# Side-chain replacements in a minibinder against a Streptomyces DUF695 protein

The target is a DUF695 domain-containing protein from Streptomyces.

Target sequence: MSRFKPFAGFQKEFEIKIGPAIAAWNREEFAVEIREEVERILDFSFDPKETTRTDDGGYYFWYTDDRFEATLIVDDPDNEFPFDRIPVDLDVRSNLDEVPDWELVESLYDRLDALGKYYLLAMSHNSALIASNYDVGDKW

Starting binder: MSDDNRLGENLTPRQRRALIRHLRSRYRFYLASGYLSRAEVIAIIERKIRKFGLAPSALDEVKA

Predicted starting complex, target first:
């Protein structure tokens, strides 16, 4: 059963939050890895001119074409559970009427999850938890 | 060598709008999680606003 389709009637924005599922990781290396995975999955390349870095090494990537719009932000992990595992925020929206946002995002979530190397958390526009592959606690 | 643009000082209007959407999503996400008080969430968002070089009034746009 699709976990994302029930949100189609209310949702214009979906987000996938992503983190490395290994104990030791480096933010810069992870940013390169996750950017390349997203590029491979969606078959595009982020524009280097649209890449912005902060003084502390965070990354902002933005892309749009006739198929979709993608924003990928890699920043410092938050220190508070359960946010400390998911430094990456990925927002993808369809620009094609025949491809609903929920379908595009569900495919992306499932493909990232199938790699078996990321913590993933997906949420809707109104911040409802749609899916998670790791323990995010019981307050949701 | 990549050109390191300081966020906030070199933002286009499009990039600024994307940052506001990102912060709004984080704000809503933190609130929905139930692990942080509203005051804690606002403090986190204000710190990020400053980090991105946005004016303090951007908080109103994030909360909208």
């Amino acid at each position: 059963m699709s976990r994302f389709k029930p949100f189609a009637g209310f949702q214009k924005e979906f987000e996938i939050k992503i983190g490395p599922a290994i104990a030791a990781w480096n933010r810069e290396e992870f940013a390169v890895e996750i950017r390349e995975e997203v590029e491979r999955i969606l078959d595009f390349s982020f524009d280097p001119k649209e890449t912005t870095r902060t003084d502390d090494g965070g990354y902002y990537f933005w892309y749009t074409d006739d198929r979709f719009e993608a924003t990928l932000i890699v920043d410092d992990p938050d220190n508070e559970f359960p946010f400390d595992r998911i430094p990456v925020d990925l927002d993808v929206r369809s620009n094609l009427d025949e491809v609903p946002d929920w379908e595009l995002v569900e495919s992306l979530y499932d493909r990232l999850d199938a790699l078996g190397k990321y913590y993933l958390l997906a949420m809707s526009h109104n911040s409802a938890l749609i899916a998670s592959n790791y323990d995010v606690g019981d307050k949701w | 060598m990549s050109d390191d643009n300081r966020l906030g000082e070199n933002l286009t209007p499009r990039q600024r709008r994307a940052l506001i959407r990102h912060l709004r999503s984080r704000y809503r996400f933190y609130l929905a999680s139930g692990y942080l008080s509203r005051a804690e969430v606002i403090a986190i968002i204000e710190r990020k606003i400053r980090k991105f070089g946005l004016a303090p009034s951007a908080l109103d746009e994030v909360k909208a």

Every structure and binding outcome described here is computed, not measured.

## Round 1: H22V + I44Q

In the binder's first helix, His22 lies against target Ile73 and hydrogen-bonds to target Asp89. Ile44, in the second helix, grazes target Glu80.

Predicted binding is essentially unchanged, so the starting design remains the running best. Val22 touches Asp89 without the hydrogen bond, which suggests that this bond is dispensable. Gln44 only brushes target Asp78.

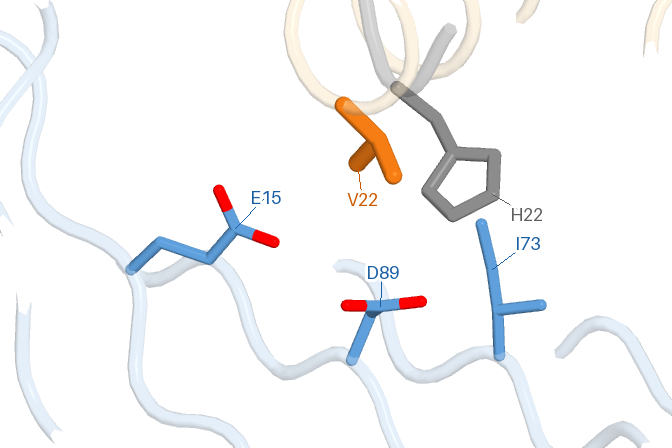
H22V near target Glu15, Ile73 and Asp89, with the old side chain gray, the new one orange and target residues blue. In every panel, a dashed line is a polar contact in that particular model; the description keeps to bonds found in a majority of the models.

## Round 2: Q15R + R26M

Both positions are in the first helix. Gln15 rests on target Tyr60, while Arg26 hydrogen-bonds to the backbone of target Ile86 but sits near the like-charged Lys17.

The pair is predicted to improve binding and becomes the running best. Arg15 forms a salt bridge with target Glu50, hydrogen-bonds to Thr52 and lies along Tyr60 and Trp62. Arginine suits such a mixed acidic and aromatic patch, and Met26 may also help by removing a repulsion.

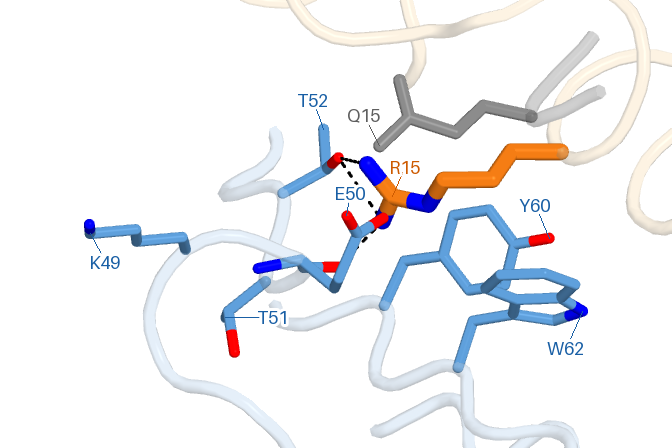
Q15R among target Glu50, Thr52, Tyr60 and Trp62.

## Round 3: Y35A + F52Y

Tyr35, in the loop between the helices, contacts target Phe81, Pro82, Lys139 and Trp140 and hydrogen-bonds to the nearby backbone. Phe52, in the second helix, covers target Thr54, Tyr60 and Ile73.

Computed binding goes down, and neither replacement is kept. Ala35 loses Phe81, Pro82 and the hydrogen bonds, while Tyr52 trades Tyr60 for a hydrogen bond to target Asp75. Lost aromatic packing at either site could be responsible.

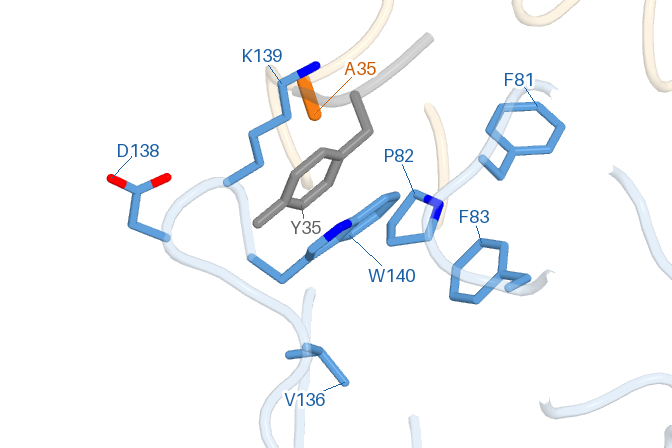
Y35A beside target Phe81, Pro82, Lys139 and Trp140.

## Round 4: L7Y + Y30F + G34V

Leu7, in the binder's N-terminal loop, lies along target residues Thr52 to Asp55. Tyr30, in the first helix, touches target Phe83 and hydrogen-bonds to Lys17 and Asp78. Gly34, in the connecting loop, skims target Lys139.

This combination is expected to reduce affinity sharply and is discarded. No reliable binding mode emerges, so contacts cannot explain the result, although Phe30 necessarily lacks tyrosine's hydrogen-bonding hydroxyl.

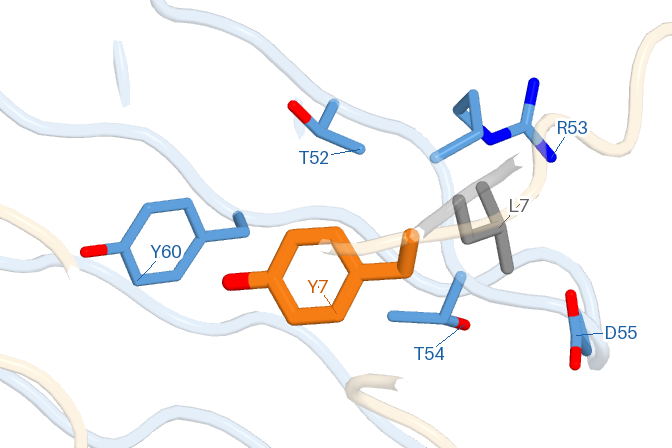
L7Y near target Thr52, Arg53, Thr54 and Asp55.

## Round 5: A32L + R47K

Ala32, in the first helix, makes slight contact with target Ser127, as does Arg47, in the second, with target Asp78.

The replacements are predicted to be neutral, and the running best stands. Leu32 meets Ser127 more fully, while Lys47 finds no steady partner. Extra hydrophobic bulk probably gains little against a small polar residue.

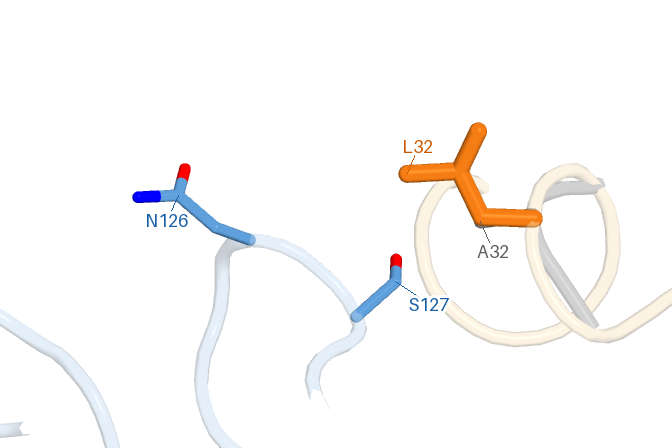
A32L beside target Asn126 and Ser127.

## Round 6: L7I + M26Q

Binder Leu7 runs along target Thr52 to Asp55, and Met26 lightly touches target Glu15 and Asp89.

Predicted binding is improved, making this the running best. Gln26 hydrogen-bonds to target Glu15 and Lys17, whereas Ile7 keeps only a glancing contact with Arg53. An amide can pair with both charged residues, a possible source of the gain, but the two effects are not separated.

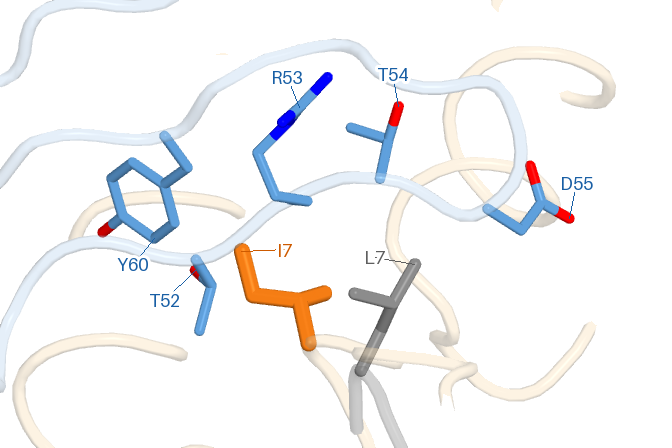
L7I near target Thr52, Arg53, Thr54 and Asp55.

## Round 7: L11Y + R14G + Q26M

Leu11, just before the first helix, contacts target Tyr60, and Arg14, within that helix, contacts target Trp62. Gln26 hydrogen-bonds to target Glu15 and Lys17.

Computed binding goes up, and all three replacements enter the running best. Tyr11 stays against Tyr60, Gly14 scarcely reaches Trp62, and Met26 gives up the hydrogen bonds, so these appear inessential. Elsewhere, binder Tyr30, Lys51 and Phe52 gain contacts. The interface may fit better as a whole, but no single replacement can be credited.

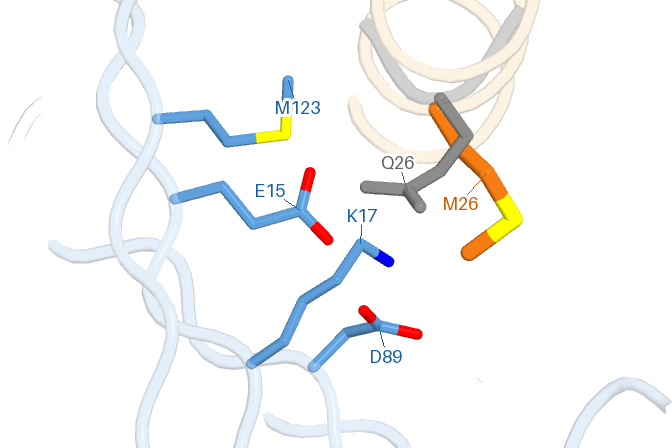
Q26M among target Glu15, Lys17, Asp89 and Met123.

## Round 8: I7L + G34D + Y35L

Binder Ile7 has no steady target contact, and Gly34 skims target Lys139. Tyr35 lies among target Phe81, Pro82, Lys139 and Trp140, hydrogen-bonding to the backbone of Val136 and Asp138.

The set is predicted to impair binding severely and is dropped. Leu7 and Asp34 have no stable partners, and Leu35 retains only Lys139 and Trp140. Binder Ser33 and Leu36 also lose target Phe83, suggesting that the whole loop loosens.

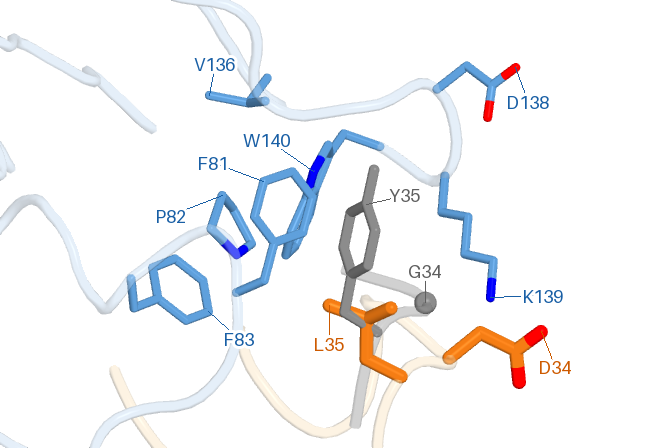
Y35L and G34D near target Phe81, Pro82, Lys139 and Trp140.

## Round 9: Y30W + Y35F

Binder Tyr30 contacts target Lys17, Asp78 and Phe83 and hydrogen-bonds to Asp78. Tyr35 bridges the target loops carrying Phe81 and Trp140.

Predicted binding is greatly reduced, leaving the running best in place. Trp30 loses Lys17 and the hydrogen bond, while Phe35 loses Phe81, Pro82 and the backbone bonds. Both remain aromatic, so a ring alone seems insufficient at one or both sites.

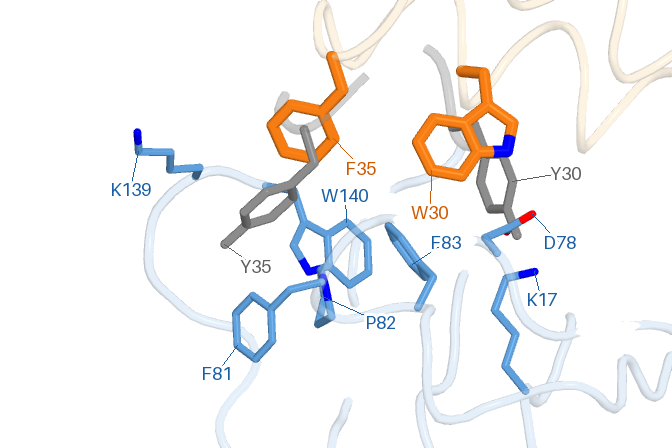
Y35F and Y30W near target Lys17, Asp78, Phe83 and Trp140.

## Round 10: Y30D + F52Y

Binder Tyr30 hydrogen-bonds to target Asp78 and leans on Lys17 and Phe83. Phe52 covers target Thr54, Gly58 to Tyr60, Ile73 and Asp75.

These replacements are predicted to be strongly deleterious and are not retained. The binder cannot be placed with confidence. Asp30 would remove a ring and bring negative charge toward Asp78, a plausible cause, though Tyr52 may contribute.

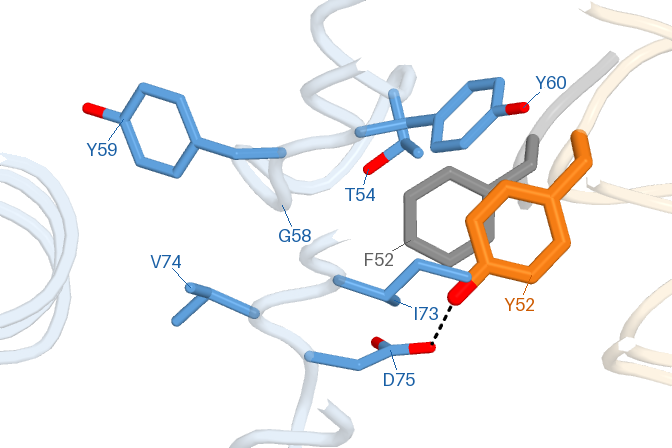
F52Y among target Thr54, Tyr60, Ile73 and Asp75.

## Round 11: S25G + A32Q + Y35G

In the first helix, Ser25 and Ala32 graze target Glu15 and Ser127, respectively. Tyr35 occupies its site between target Phe81 and Trp140.

Computed binding falls steeply, and the variant is set aside. Gln32 meets Ser127 and Gly25 brushes target Met123 and His125, but Gly35 keeps only a faint contact with target Glu80. Emptying the tyrosine site is the likeliest cause, and glycine may also destabilize the helix.

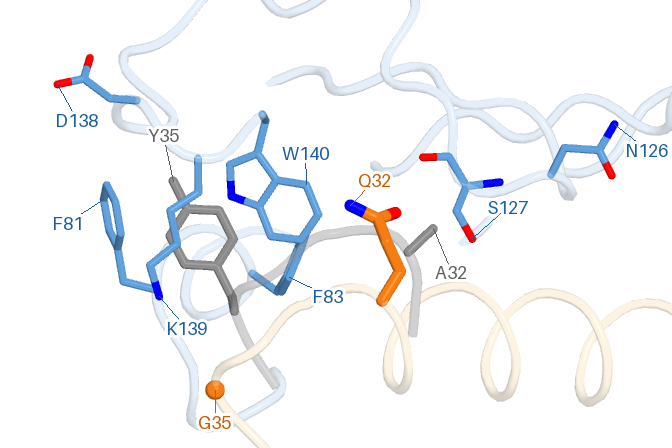
Y35G and A32Q near target Phe81, Ser127, Lys139 and Trp140.

## Round 12: Y11V + Y35K

Binder Tyr11 rests on target Tyr60, and Tyr35 contacts target Phe81, Pro82, Lys139 and Trp140.

A large drop in affinity is expected, so both tyrosines stay. With no dependable model of the complex, the cause is uncertain. Valine offers less surface to Tyr60, and lysine would put positive charge near target Lys139.

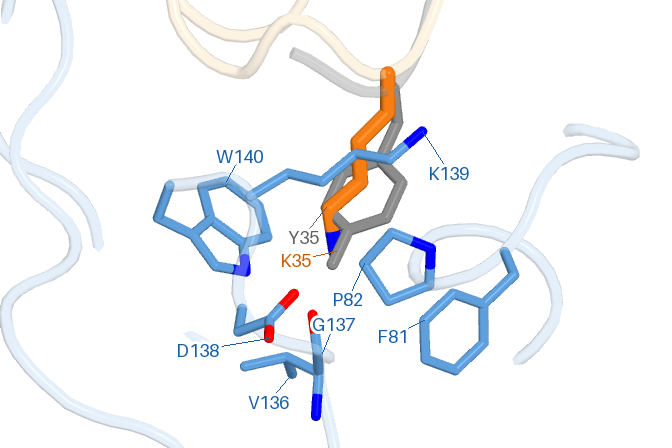
Y35K, laid onto the earlier design's pose, near target Phe81, Lys139 and Trp140.

## Round 13: H22N + A32H

Binder His22 contacts target Ile73 and Asp89, while Ala32 just reaches target Ser127.

Predicted binding is about the same, and the running best is unchanged. Asn22 hydrogen-bonds to target Glu15 and Asp89, and His32 to Ser127. These bonds may merely replace ones made with water, and both positions again appear tolerant.

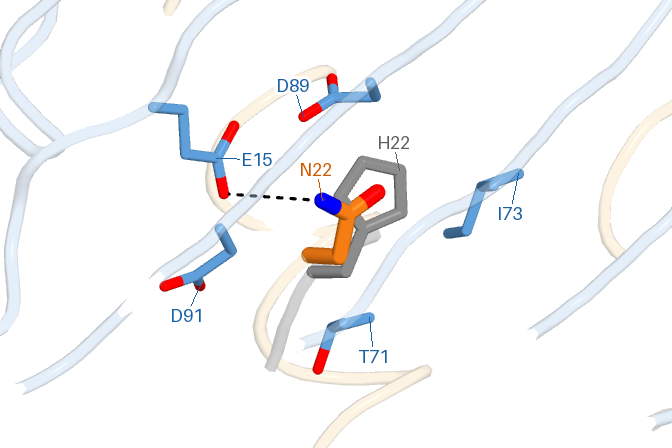
H22N among target Glu15, Ile73 and Asp89.

## Round 14: R15Q + F52H

Binder Arg15 forms its salt bridge with target Glu50 beside Tyr60 and Trp62. Phe52 spans the surface from target Thr54 to Ile73.

The pair is predicted to impair binding and is not adopted. Gln15 keeps the aromatic contacts but lacks the salt bridge. His52 hydrogen-bonds to target Tyr60 and Asp75 yet loses Thr54 and Ile73, among others. The new polar contacts apparently fail to repay the lost charge pairing and packing.

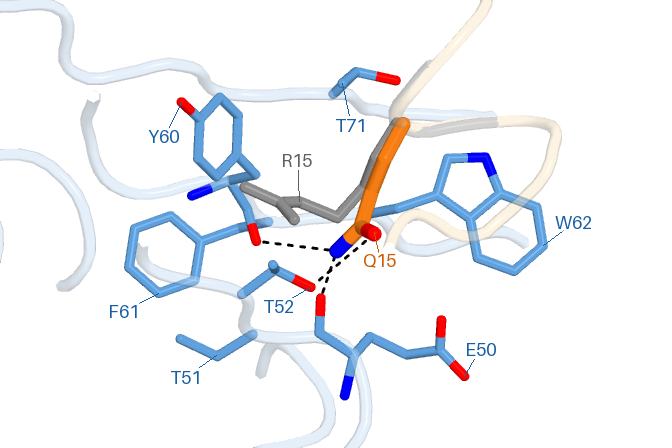
R15Q, with the old binder laid onto the new pose, near target Glu50, Tyr60 and Trp62.

## Round 15: F29Y + F52Y

Phe29, in the first helix, touches target Met123, and Phe52 lies over target Tyr60 and Ile73. Each replacement adds a hydroxyl.

Predicted binding is much reduced, and both phenylalanines remain. The prediction yields no trustworthy arrangement. Burying a hydroxyl can be costly, and since Tyr52 still allowed a defined complex in round 3, Tyr29 may be part of the problem.

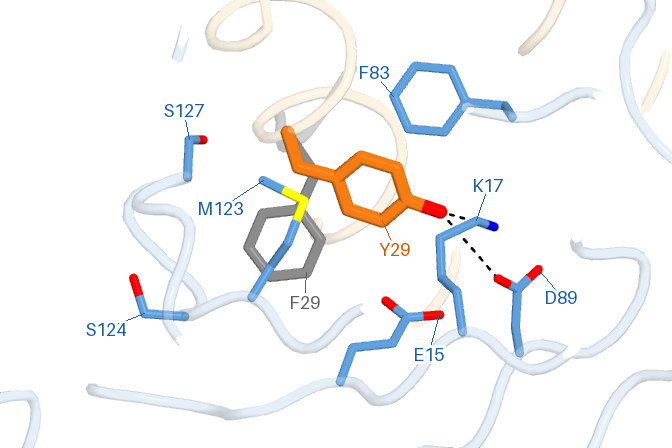
F29Y near target Lys17, Phe83 and Met123.

## Round 16: R15M + R21V + F29L

Along the first helix, Arg15 pairs with target Glu50, Arg21 pairs with target Glu69 while lying near Arg93, and Phe29 touches target Met123.

The set is expected to reduce affinity and is not carried forward. The binder shifts, and Leu29 contacts target Phe83, Leu121, Met123 and Trp140. Met15 and Val21 cannot form salt bridges, however, and binder Tyr11 and Leu19 leave target Tyr60. These losses probably outweigh the added hydrophobic contact.

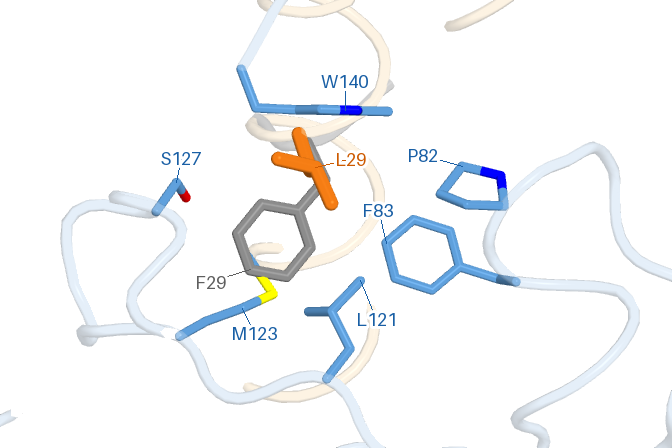
F29L, with the old binder laid onto the new pose, near target Phe83, Leu121, Met123 and Trp140.

## Round 17: N5T + R15Q

Asn5, in the N-terminal loop, has no steady target partner. Arg15 engages target Glu50, Thr52, Tyr60 and Trp62.

Computed binding goes down, so the running best holds. Thr5 also stays clear of the target, while Gln15 hydrogen-bonds to Glu50 without pairing charges. Because position 5 lies outside the interface, this is the clearest indication that Arg15 matters.

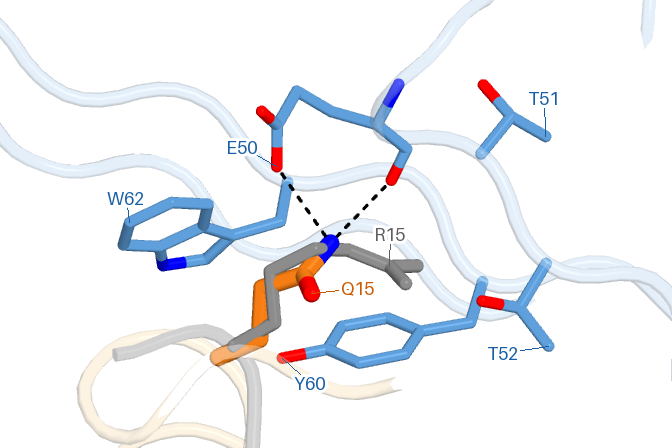
R15Q beside target Glu50, Thr52, Tyr60 and Trp62.

## Round 18: S33A + R47F

Ser33, at the end of the first helix, nestles against target Phe83 and Trp140. Arg47 now forms salt bridges with target Asp75 and Asp78.

The replacements are predicted to be highly deleterious and are discarded. No convincing complex is obtained. Phenylalanine would be a poor partner for the aspartates, whereas the tolerated Lys47 kept a positive charge, but Ala33 could share the responsibility.

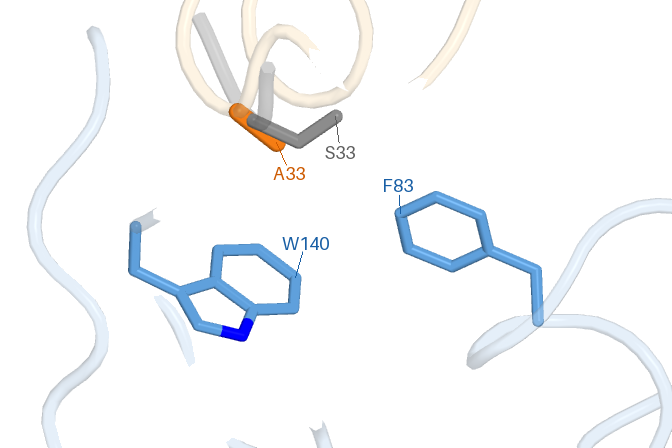
S33A, laid onto the earlier design's pose, beside target Phe83 and Trp140.

## Round 19: A18N + Y30L

Ala18, in the first helix, lightly touches target Tyr60, Trp62, Glu69 and Thr71. Tyr30 contacts target Lys17 and Phe83 and hydrogen-bonds to Asp78.

Predicted binding is far weaker, and neither replacement is kept. Asn18 hydrogen-bonds to Tyr60 and Thr71, but binder Arg15 loses its packing against Tyr60 and Arg21 its salt bridge. Leu30 retains only Phe83. Crowding at position 18 and the missing tyrosine may both contribute.

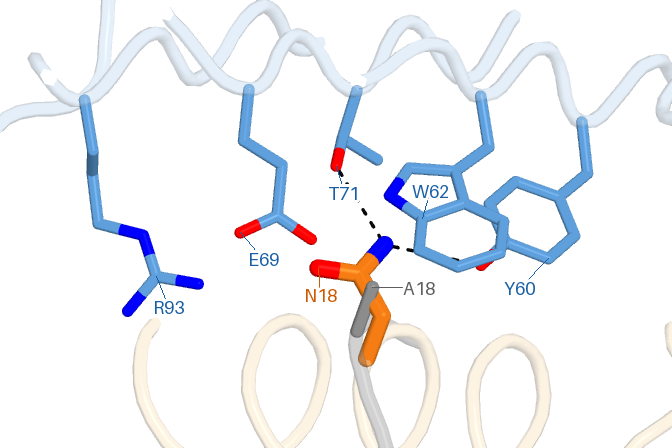
A18N among target Tyr60, Trp62, Glu69 and Thr71.

## What the target wants from a binder

The best design comes from round 7 and carries L7I + L11Y + R14G + Q15R + R26M. Its predicted binding is far better than that of the starting design, and its interface is modelled with confidence.

Final binder: MSDDNRIGENYTPGRRRALIRHLRSMYRFYLASGYLSRAEVIAIIERKIRKFGLAPSALDEVKA

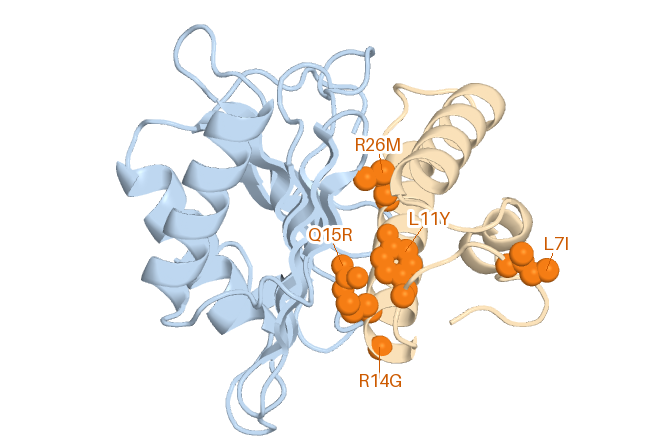
The final complex, with the target pale blue, the binder pale orange and side chains that differ from the start as orange spheres.

The predictions favor arginine at binder position 15, pairing with target Glu50 beside Tyr60 and Trp62. Binder Tyr11, Leu19 and Phe52 add packing around target Tyr60. They also favor tyrosines at positions 30 and 35, the first reaching target Asp78 and Phe83, the second joining target Phe81 and Trp140 and hydrogen-bonding to the backbone. Every variant lacking either tyrosine has lower predicted binding, although each also carries other replacements.

In the model, binder Arg47, Lys48 and Lys51 complement the acidic patch of target Asp75, Asp76 and Asp78, and Phe29 supplies a nonpolar contact with target Met123. Positions 22 and 32 tolerate varied side chains, and position 26 accepts uncharged methionine or glutamine.

The predictions argue against removing the tyrosine hydroxyls, neutralizing position 15, placing acidic or bulky nonpolar groups against the aspartates, or trading the packing of Phe52 for new hydrogen bonds.